Interviewer: The starting design is an antibody Fv against an addiction module antidote protein from Hyphomicrobiales, numbered sequentially along each chain.

Target: MAIETTPWEGTELLTSDEAIQAYLEIAFEDGDTKDIAMALGNIAKAKGMTHVAKEAGITREALYKSLSEKGDPKLSTLLGVMKALGLQLTVTPAHEAA

Starting design: VH: QVQLQESGPGLVKPSETLSLTCTVSGGSISRKKYSWGWIRQPPGKGLEWIGSILGTRLTFYNPSLKSRVTISVDTSKNQFSLKMNSMTAADTAVYYCARTTLKLVDYGRFLFSQSFSYWGQGTLVTVSS VL: QSALTQPPSVSGAPGQRVAISCTGSSANIGGDYDRHWYQQLPRTAPKLLIYGNDKRPSGVPDRFSGSQSGTSASLVITGLQPEDEADYFCQSYDSSLQKYVFGTGTKVTVL

Predicted starting complex, target first:
Amino acid sequence: MAIETTPWEGTELLTSDEAIQAYLEIAFEDGDTKDIAMALGNIAKAKGMTHVAKEAGITREALYKSLSEKGDPKLSTLLGVMKALGLQLTVTPAHEAA
Amino acid sequence: QVQLQESGPGLVKPSETLSLTCTVSGGSISRKKYSWGWIRQPPGKGLEWIGSILGTRLTFYNPSLKSRVTISVDTSKNQFSLKMNSMTAADTAVYYCARTTLKLVDYGRFLFSQSFSYWGQGTLVTVSS
Amino acid sequence: QSALTQPPSVSGAPGQRVAISCTGSSANIGGDYDRHWYQQLPRTAPKLLIYGNDKRPSGVPDRFSGSQSGTSASLVITGLQPEDEADYFCQSYDSSLQKYVFGTGTKVTVL
Repeated sequence: MAIETTPWEGTELLTSDEAIQAYLEIAFEDGDTKDIAMALGNIAKAKGMTHVAKEAGITREALYKSLSEKGDPKLSTLLGVMKALGLQLTVTPAHEAA
Repeated sequence: QVQLQESGPGLVKPSETLSLTCTVSGGSISRKKYSWGWIRQPPGKGLEWIGSILGTRLTFYNPSLKSRVTISVDTSKNQFSLKMNSMTAADTAVYYCARTTLKLVDYGRFLFSQSFSYWGQGTLVTVSS
Repeated sequence: QSALTQPPSVSGAPGQRVAISCTGSSANIGGDYDRHWYQQLPRTAPKLLIYGNDKRPSGVPDRFSGSQSGTSASLVITGLQPEDEADYFCQSYDSSLQKYVFGTGTKVTVL
């Protein structure tokens, strides 16, 4: 079956909603905490750290520390950032092992 | 090991549409971390990227070809395809499909630091009346 | 209009060292994006030789090495062997052209 796709211009770095969602799907597919924190941090920087922190209900400094390469965000921080990005977590069956 | 194989006509008439398919074996085209692309090489010349699809979701194309190229995925057949409209003699080339592995390390530029790690054998497409 | 320029050819005798330059035409290419290198033996598909500027995939001999500085990258082949006779292409992304770009290609001849 053919899958619907979205054209992406390639000029923006994590600013379109479709590219942001695809980037997060890649990070979440293999589930490493550091990769996920870093990916959310990169998106927050692209959207504006102050804006994302405000929407997530935490300080900009707390957001930066939680989403750094060495960060290990609390679940509440993760969910707050996802909500700020207009996204929600859902579950699908895991990939078939290769 | 993952293997890619191109299939499609070797001869296309001018103004007609090229349709090529890349069949993937030894791995799943549904993995989000991979990007799948088409690259061509006119005989005796260099390589030109045509376009890619990221994890079945996003297409992005060489801007000079964008108006006449469509890349699509069929996950049930483990294939992705190229359609290129309005073919001319200048489009005569060997067409390759290829896979990249996406890396998240490049500060939000993950799509752009890609290497093409697996290639098909290539298929010659000649545009001639 | 390639953003990545390579010499058209280089040559060396067996056992010698050859180097292939890959120079960007834009600061964006030089600073922001990795250089990758491909070997293309006659009538075959390109094969990834070096990725991420300096990393070798499994199975690539350590006599192949890569480096990058600014808008320029280099592929070095030491201990040149007859089977290294091939075309070599560098590759990166050009943000001003909004596309992946391959270098102009270099033919390595083993004398």

How does it sit?

Designer: Heavy-chain CDR-H1 faces acidic target Glu29 and Asp30, CDR-H2 runs along the target's N-terminal stretch, and CDR-H3 lies against helical residues Tyr23 and Ile26. The light chain contributes little. Nothing here was made or tested; all structures and outcomes are computed.

Interviewer: Does predicted binding rise after heavy-chain Arg57→Gly + Leu58→Phe, in CDR-H2? Arg57 salt-bridges target Glu25 and hydrogen-bonds to Gln21, while Leu58 rests against Glu18, Ala19 and Ala22.

Designer: No, it falls sharply, and no reliable pose emerges. Lost polar bonds or a crowded phenyl ring could be responsible.

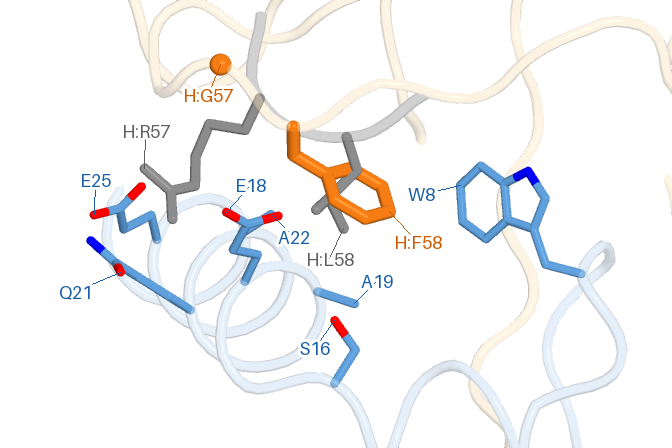
Heavy-chain Arg57→Gly + Leu58→Phe near target Glu18, Ala22 and Glu25, with old side chains gray, new ones orange and target residues blue. The close-ups each come from a single predicted structure, whose polar contacts are dashed; the discussion ignores those that don't recur across predictions.

Interviewer: Heavy-chain Tyr107, in CDR-H3, leans on target Asn42 and Lys45. Predicted verdict on Tyr107→Ser?

Designer: Neutral. Serine only grazes Asn42, so the ring seems to add little in this pose.

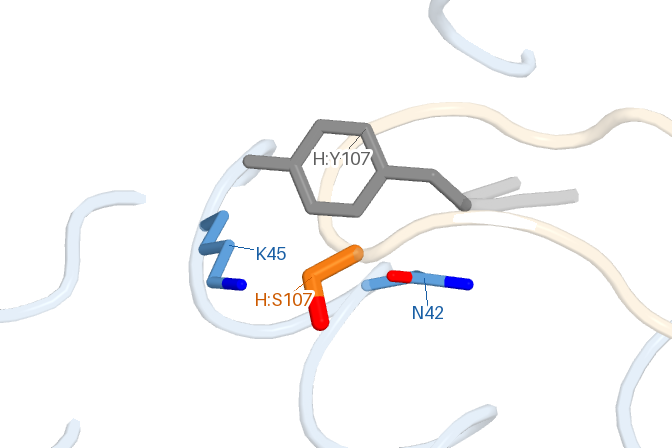
Heavy-chain Tyr107→Ser with target Asn42 and Lys45.

Interviewer: Neighboring heavy-chain Gly108 brushes target Leu13. Tell me what Gly108→Tyr does to predicted affinity.

Designer: Leaves it about unchanged. The ring meets target Leu14 and the loop gains backbone hydrogen bonds, but heavy-chain Leu111 leaves target Trp8, perhaps offsetting that.

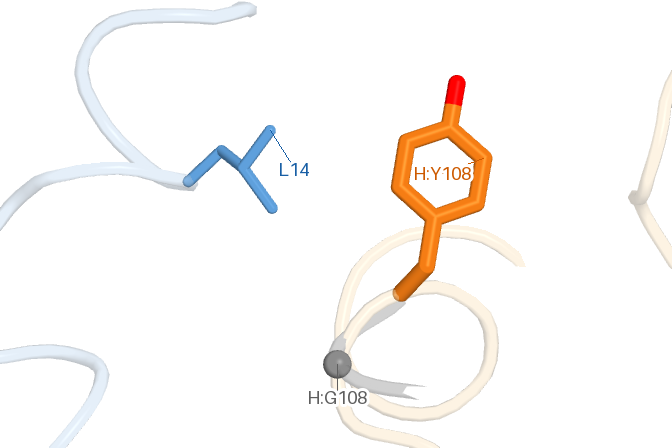
Heavy-chain Gly108→Tyr by target Leu14, with the old binder overlaid on the new pose.

Interviewer: Heavy-chain Arg31 salt-bridges target Glu29 and Asp30, and heavy-chain Phe110 touches target Tyr23. Does Arg31→Gly + Phe110→Leu push predicted affinity up or down?

Designer: Far down, with no dependable pose. A charge and an aromatic ring disappear together, so either loss could matter.

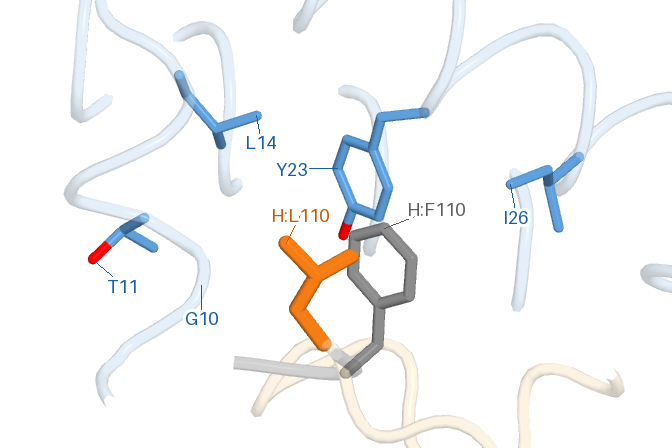
Heavy-chain Phe110→Leu near target Leu14, Tyr23 and Ile26.

Interviewer: Should heavy-chain Tyr107→Phe + Gly108→Tyr count as a predicted gain? The originals lie by target Asn42 and Lys45, and by Leu13, respectively.

Designer: No, binding is neutral. Phe107 enters a hydrophobic groove formed by target Leu14, Ala19, Ile20, Tyr23 and Ile43, and Tyr108 meets Leu14. Packing lost at target Thr5 and Trp8 may cancel the benefit.

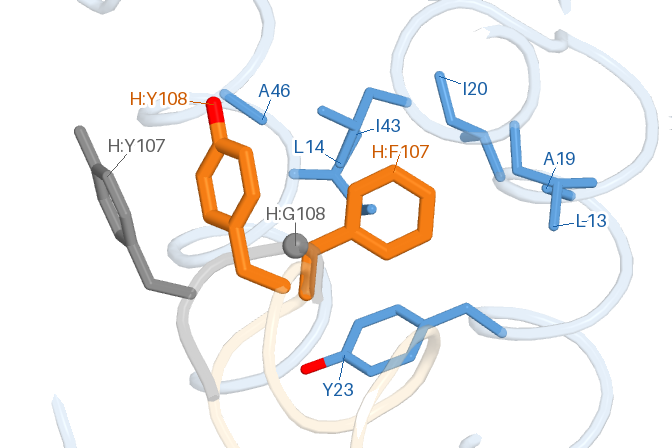
Heavy-chain Tyr107→Phe + Gly108→Tyr among target Leu14, Ile20, Tyr23 and Ile43, with the old binder overlaid on the new pose.

Interviewer: Does modelled binding rise with heavy-chain Arg57→Leu alone, replacing the partner of target Gln21 and Glu25?

Designer: No, it falls steeply, leaving the pose uncertain. Neither leucine nor the earlier glycine can supply arginine's charge or side-chain hydrogen bonds, which this arrangement probably needs.

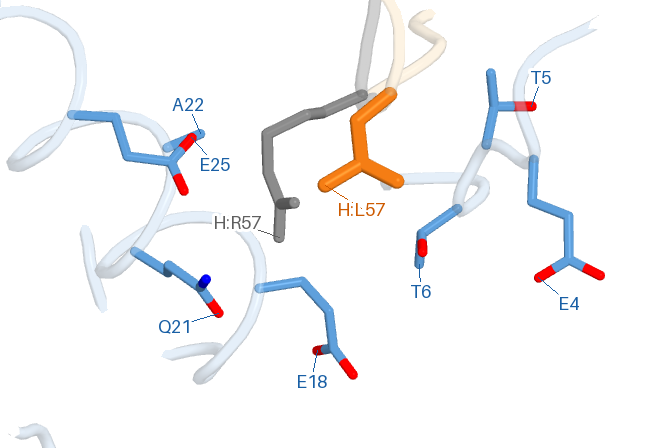
Heavy-chain Arg57→Leu, laid onto the earlier pose, near target Gln21 and Glu25.

Interviewer: Heavy-chain Phe60 and Phe110 contact target Trp8 and Tyr23, respectively. Predicted verdict on Phe60→Tyr + Phe110→Met?

Designer: Neutral. Tyr60 keeps Trp8, while Met110 switches to target Ile26, apparently trading one hydrophobic contact for another.

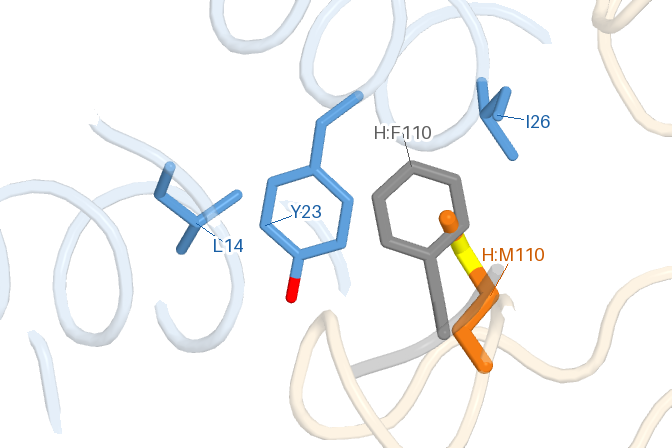
Heavy-chain Phe110→Met near target Leu14, Tyr23 and Ile26.

Interviewer: Back to heavy-chain Gly108, which skims target Leu13. What does Gly108→Ser do to computed affinity?

Designer: Raises it, making this the best design so far. Serine itself hardly touches target Leu14, but the pose shifts. Heavy-chain Tyr107 now fills the groove and hydrogen-bonds to the backbone of target Leu14 and Ile20, while CDR-H2 loosens from Thr5 and Thr6. Serine may favor a loop shape that neither flexible glycine nor bulky tyrosine holds as well.

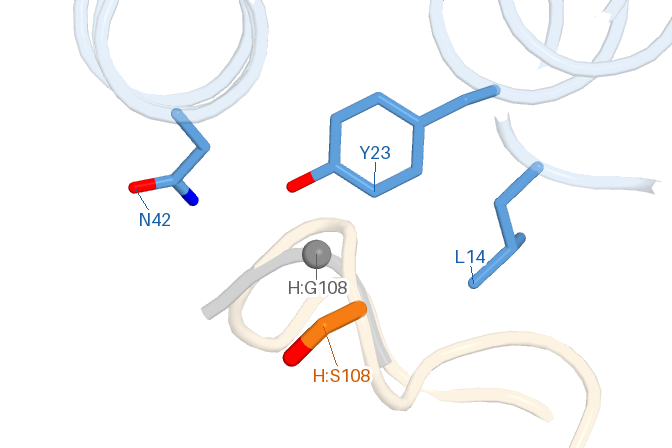
Heavy-chain Gly108→Ser with target Leu14, Tyr23 and Asn42.

Interviewer: Keeping Ser108, does heavy-chain Tyr107→Val, at that groove-filling residue, push expected affinity up or down?

Designer: Down. Valine merely brushes target Asn42, and the pose moves again, restoring some starting contacts. The ring seemed dispensable outside the groove, but probably anchors the loop once inside.

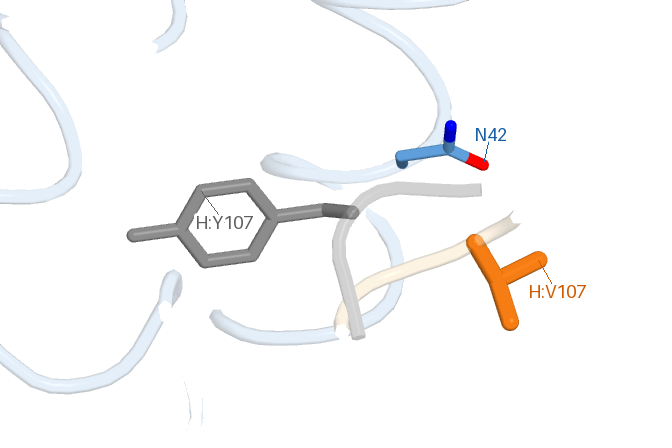
Heavy-chain Tyr107→Val by target Asn42, with the old binder overlaid on the new pose.

Interviewer: Heavy-chain Phe110 now sits against target Leu14, Tyr23 and Ile26, and light-chain Gln98 against target Gly10. Is Phe110→Trp + Gln98→Lys a predicted gain?

Designer: Yes, it gains binding and becomes the best design so far. Trp110 keeps those contacts and adds target Ala22, while Lys98 also reaches target Glu9. Broader hydrophobic coverage and a positive charge near an acid could both help; their shares can't be separated.

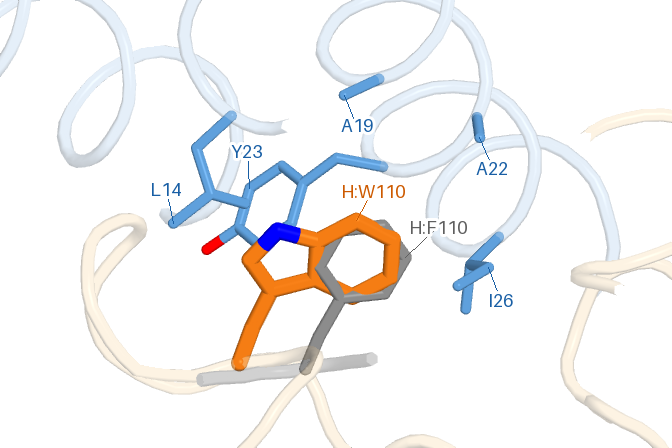
Heavy-chain Phe110→Trp with target Leu14, Ala22, Tyr23 and Ile26.

Interviewer: With Ser108, Trp110 and Lys98 carried forward, heavy-chain Tyr107 still occupies the groove. Does predicted binding rise after Tyr107→Val here?

Designer: No, it falls a long way. Valine touches only target Leu14 and Asn42, and heavy-chain Val105 loses its hydrogen bonds to target Tyr23 and Asn42. Valine lacks tyrosine's reach and hydroxyl, which likely unsettles the surrounding loop.

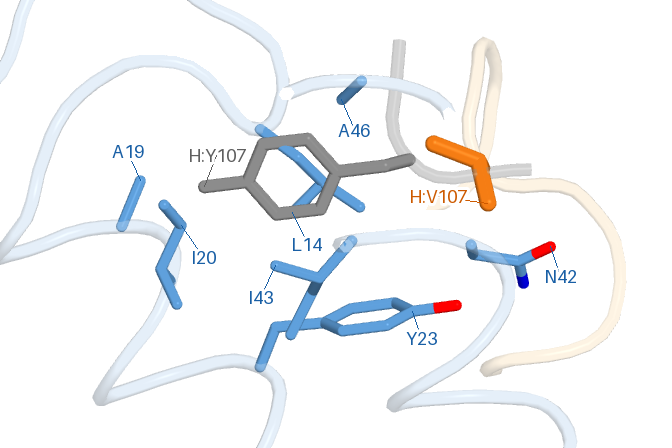
Heavy-chain Tyr107→Val near target Leu14, Ile20, Tyr23 and Ile43.

Interviewer: Heavy-chain Arg31 pairs with target Glu29 and Asp30, while heavy-chain Asp106 grazes target Tyr23 and Asn42. Predicted verdict on Arg31→Tyr + Asp106→Lys?

Designer: Strongly detrimental, with no trustworthy pose. Both mutants lacking Arg31 fare badly, suggesting its salt bridges matter, though each carries a second mutation.

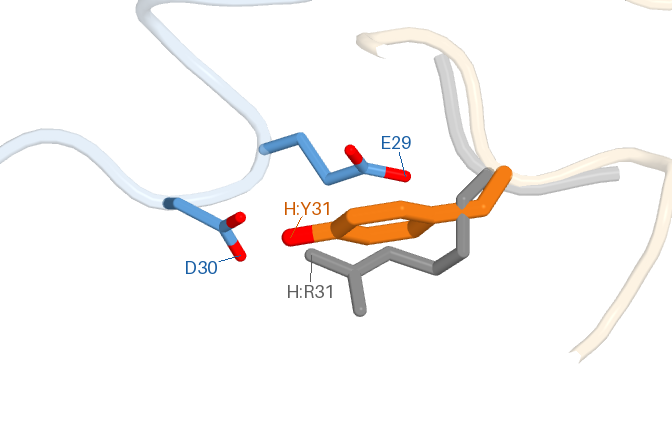
Heavy-chain Arg31→Tyr, laid onto the earlier pose, near target Glu29 and Asp30.

Interviewer: Heavy-chain Ser30 just reaches target Glu29, and heavy-chain Thr59 now has no consistent partner. What does Ser30→Asp + Thr59→Asp do to modelled affinity?

Designer: Lowers it. Asp30 only skims target His95, while Asp59 gains hydrogen bonds with target Thr5, Thr6 and Trp8. Those contacts don't explain the drop; added negative charge against an acidic surface might.

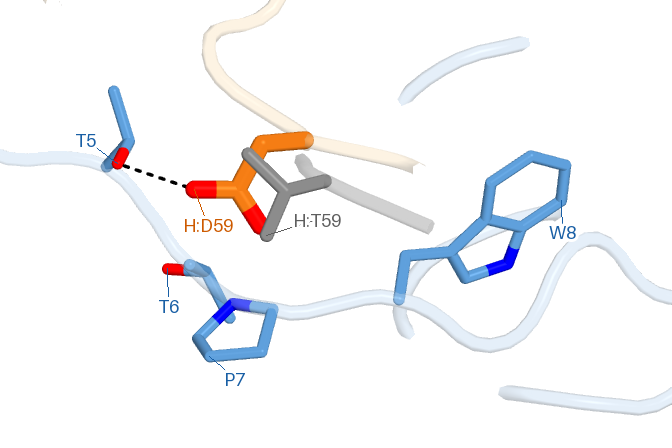
Heavy-chain Thr59→Asp beside target Thr5, Thr6 and Trp8.

Interviewer: Heavy-chain Lys32 and Lys33 salt-bridge target Glu25 and Asp30, respectively, and both touch Ile26. Does Lys32→Tyr + Lys33→Ile push predicted affinity up or down?

Designer: Well down, and no convincing pose remains. Uncharged side chains presumably cannot replace the pairing with this acidic stretch.

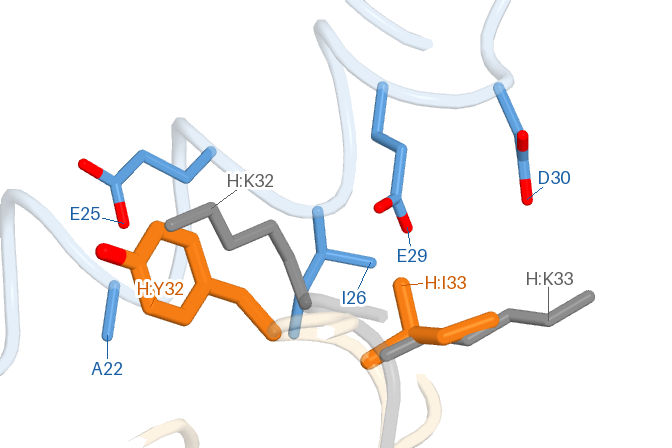
Heavy-chain Lys32→Tyr + Lys33→Ile, laid onto the earlier pose, near target Glu25, Ile26 and Asp30.

Interviewer: Light-chain Ser95, in CDR-L3, makes no lasting target contact. Should Ser95→Ala count as a predicted gain?

Designer: No, binding is neutral. Alanine makes none either, so the hydroxyl appears unimportant.

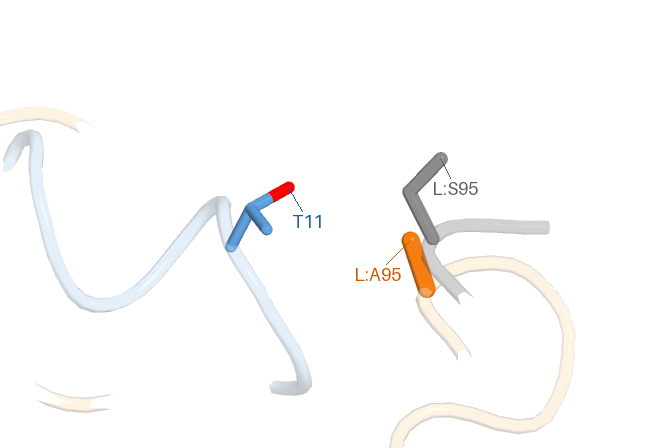
Light-chain Ser95→Ala with target Thr11.

Interviewer: Heavy-chain Leu54 and Trp110 both touch target Ala22, and Trp110 also covers Leu14, Tyr23 and Ile26. Does computed binding rise after Leu54→Thr + Trp110→Phe?

Designer: No, it falls. Both smaller residues lose Ala22, though Phe110 keeps the other contacts. Heavy-chain Thr56 picks up Ala22, apparently without making up for the lost hydrophobic packing.

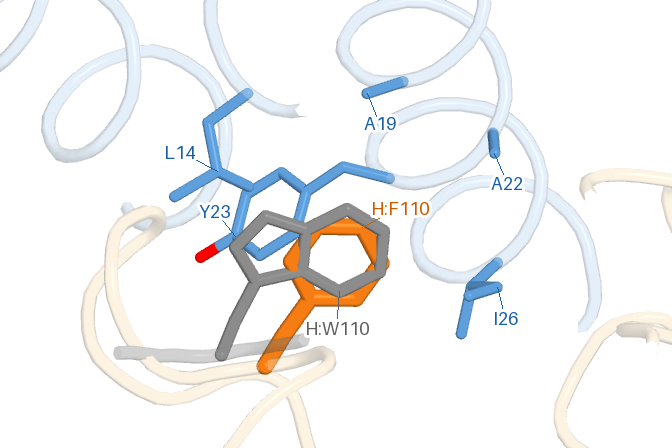
Heavy-chain Trp110→Phe with target Leu14, Ala22, Tyr23 and Ile26.

Interviewer: Which design comes out best overall?

Designer: The one with heavy-chain Gly108→Ser + Phe110→Trp and light-chain Gln98→Lys. It is predicted to bind far better than the start, with moderate confidence in its interface.

Final design: VH: QVQLQESGPGLVKPSETLSLTCTVSGGSISRKKYSWGWIRQPPGKGLEWIGSILGTRLTFYNPSLKSRVTISVDTSKNQFSLKMNSMTAADTAVYYCARTTLKLVDYSRWLFSQSFSYWGQGTLVTVSS VL: QSALTQPPSVSGAPGQRVAISCTGSSANIGGDYDRHWYQQLPRTAPKLLIYGNDKRPSGVPDRFSGSQSGTSASLVITGLQPEDEADYFCQSYDSSLKKYVFGTGTKVTVL

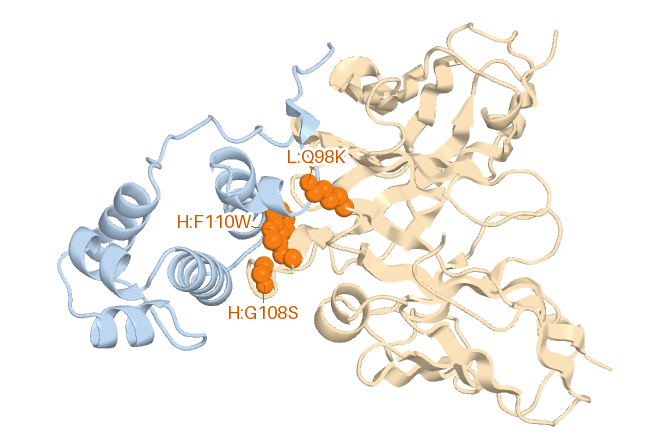
The whole final complex, target pale blue and binder pale orange, with side chains that differ from the start as orange spheres.

Interviewer: What does this target want from a binder?

Designer: The predictions favor a hydrophobic center with positive edges. In the heavy chain, Tyr107 fills the groove around target Leu14, Ile20, Tyr23 and Ile43 and bonds to its backbone, apparently helped by a small serine at 108. A large aromatic at 110 covers target Ala22 and Ile26, supported by heavy-chain Leu54, Leu102 and Leu104.

At the edges, heavy-chain Arg31, Lys32 and Lys33 complement target Glu25, Glu29 and Asp30, while heavy-chain Lys66 and light-chain Lys98 meet target Glu9. Heavy-chain Arg57 is worth keeping, although its evidence comes from the starting pose.

The predictions argue against shrinking Tyr107 once it is seated and, from paired mutations only, against removing CDR-H1's positive charges, adding acids at heavy-chain 30 and 59, or trimming the side chains over target Ala22.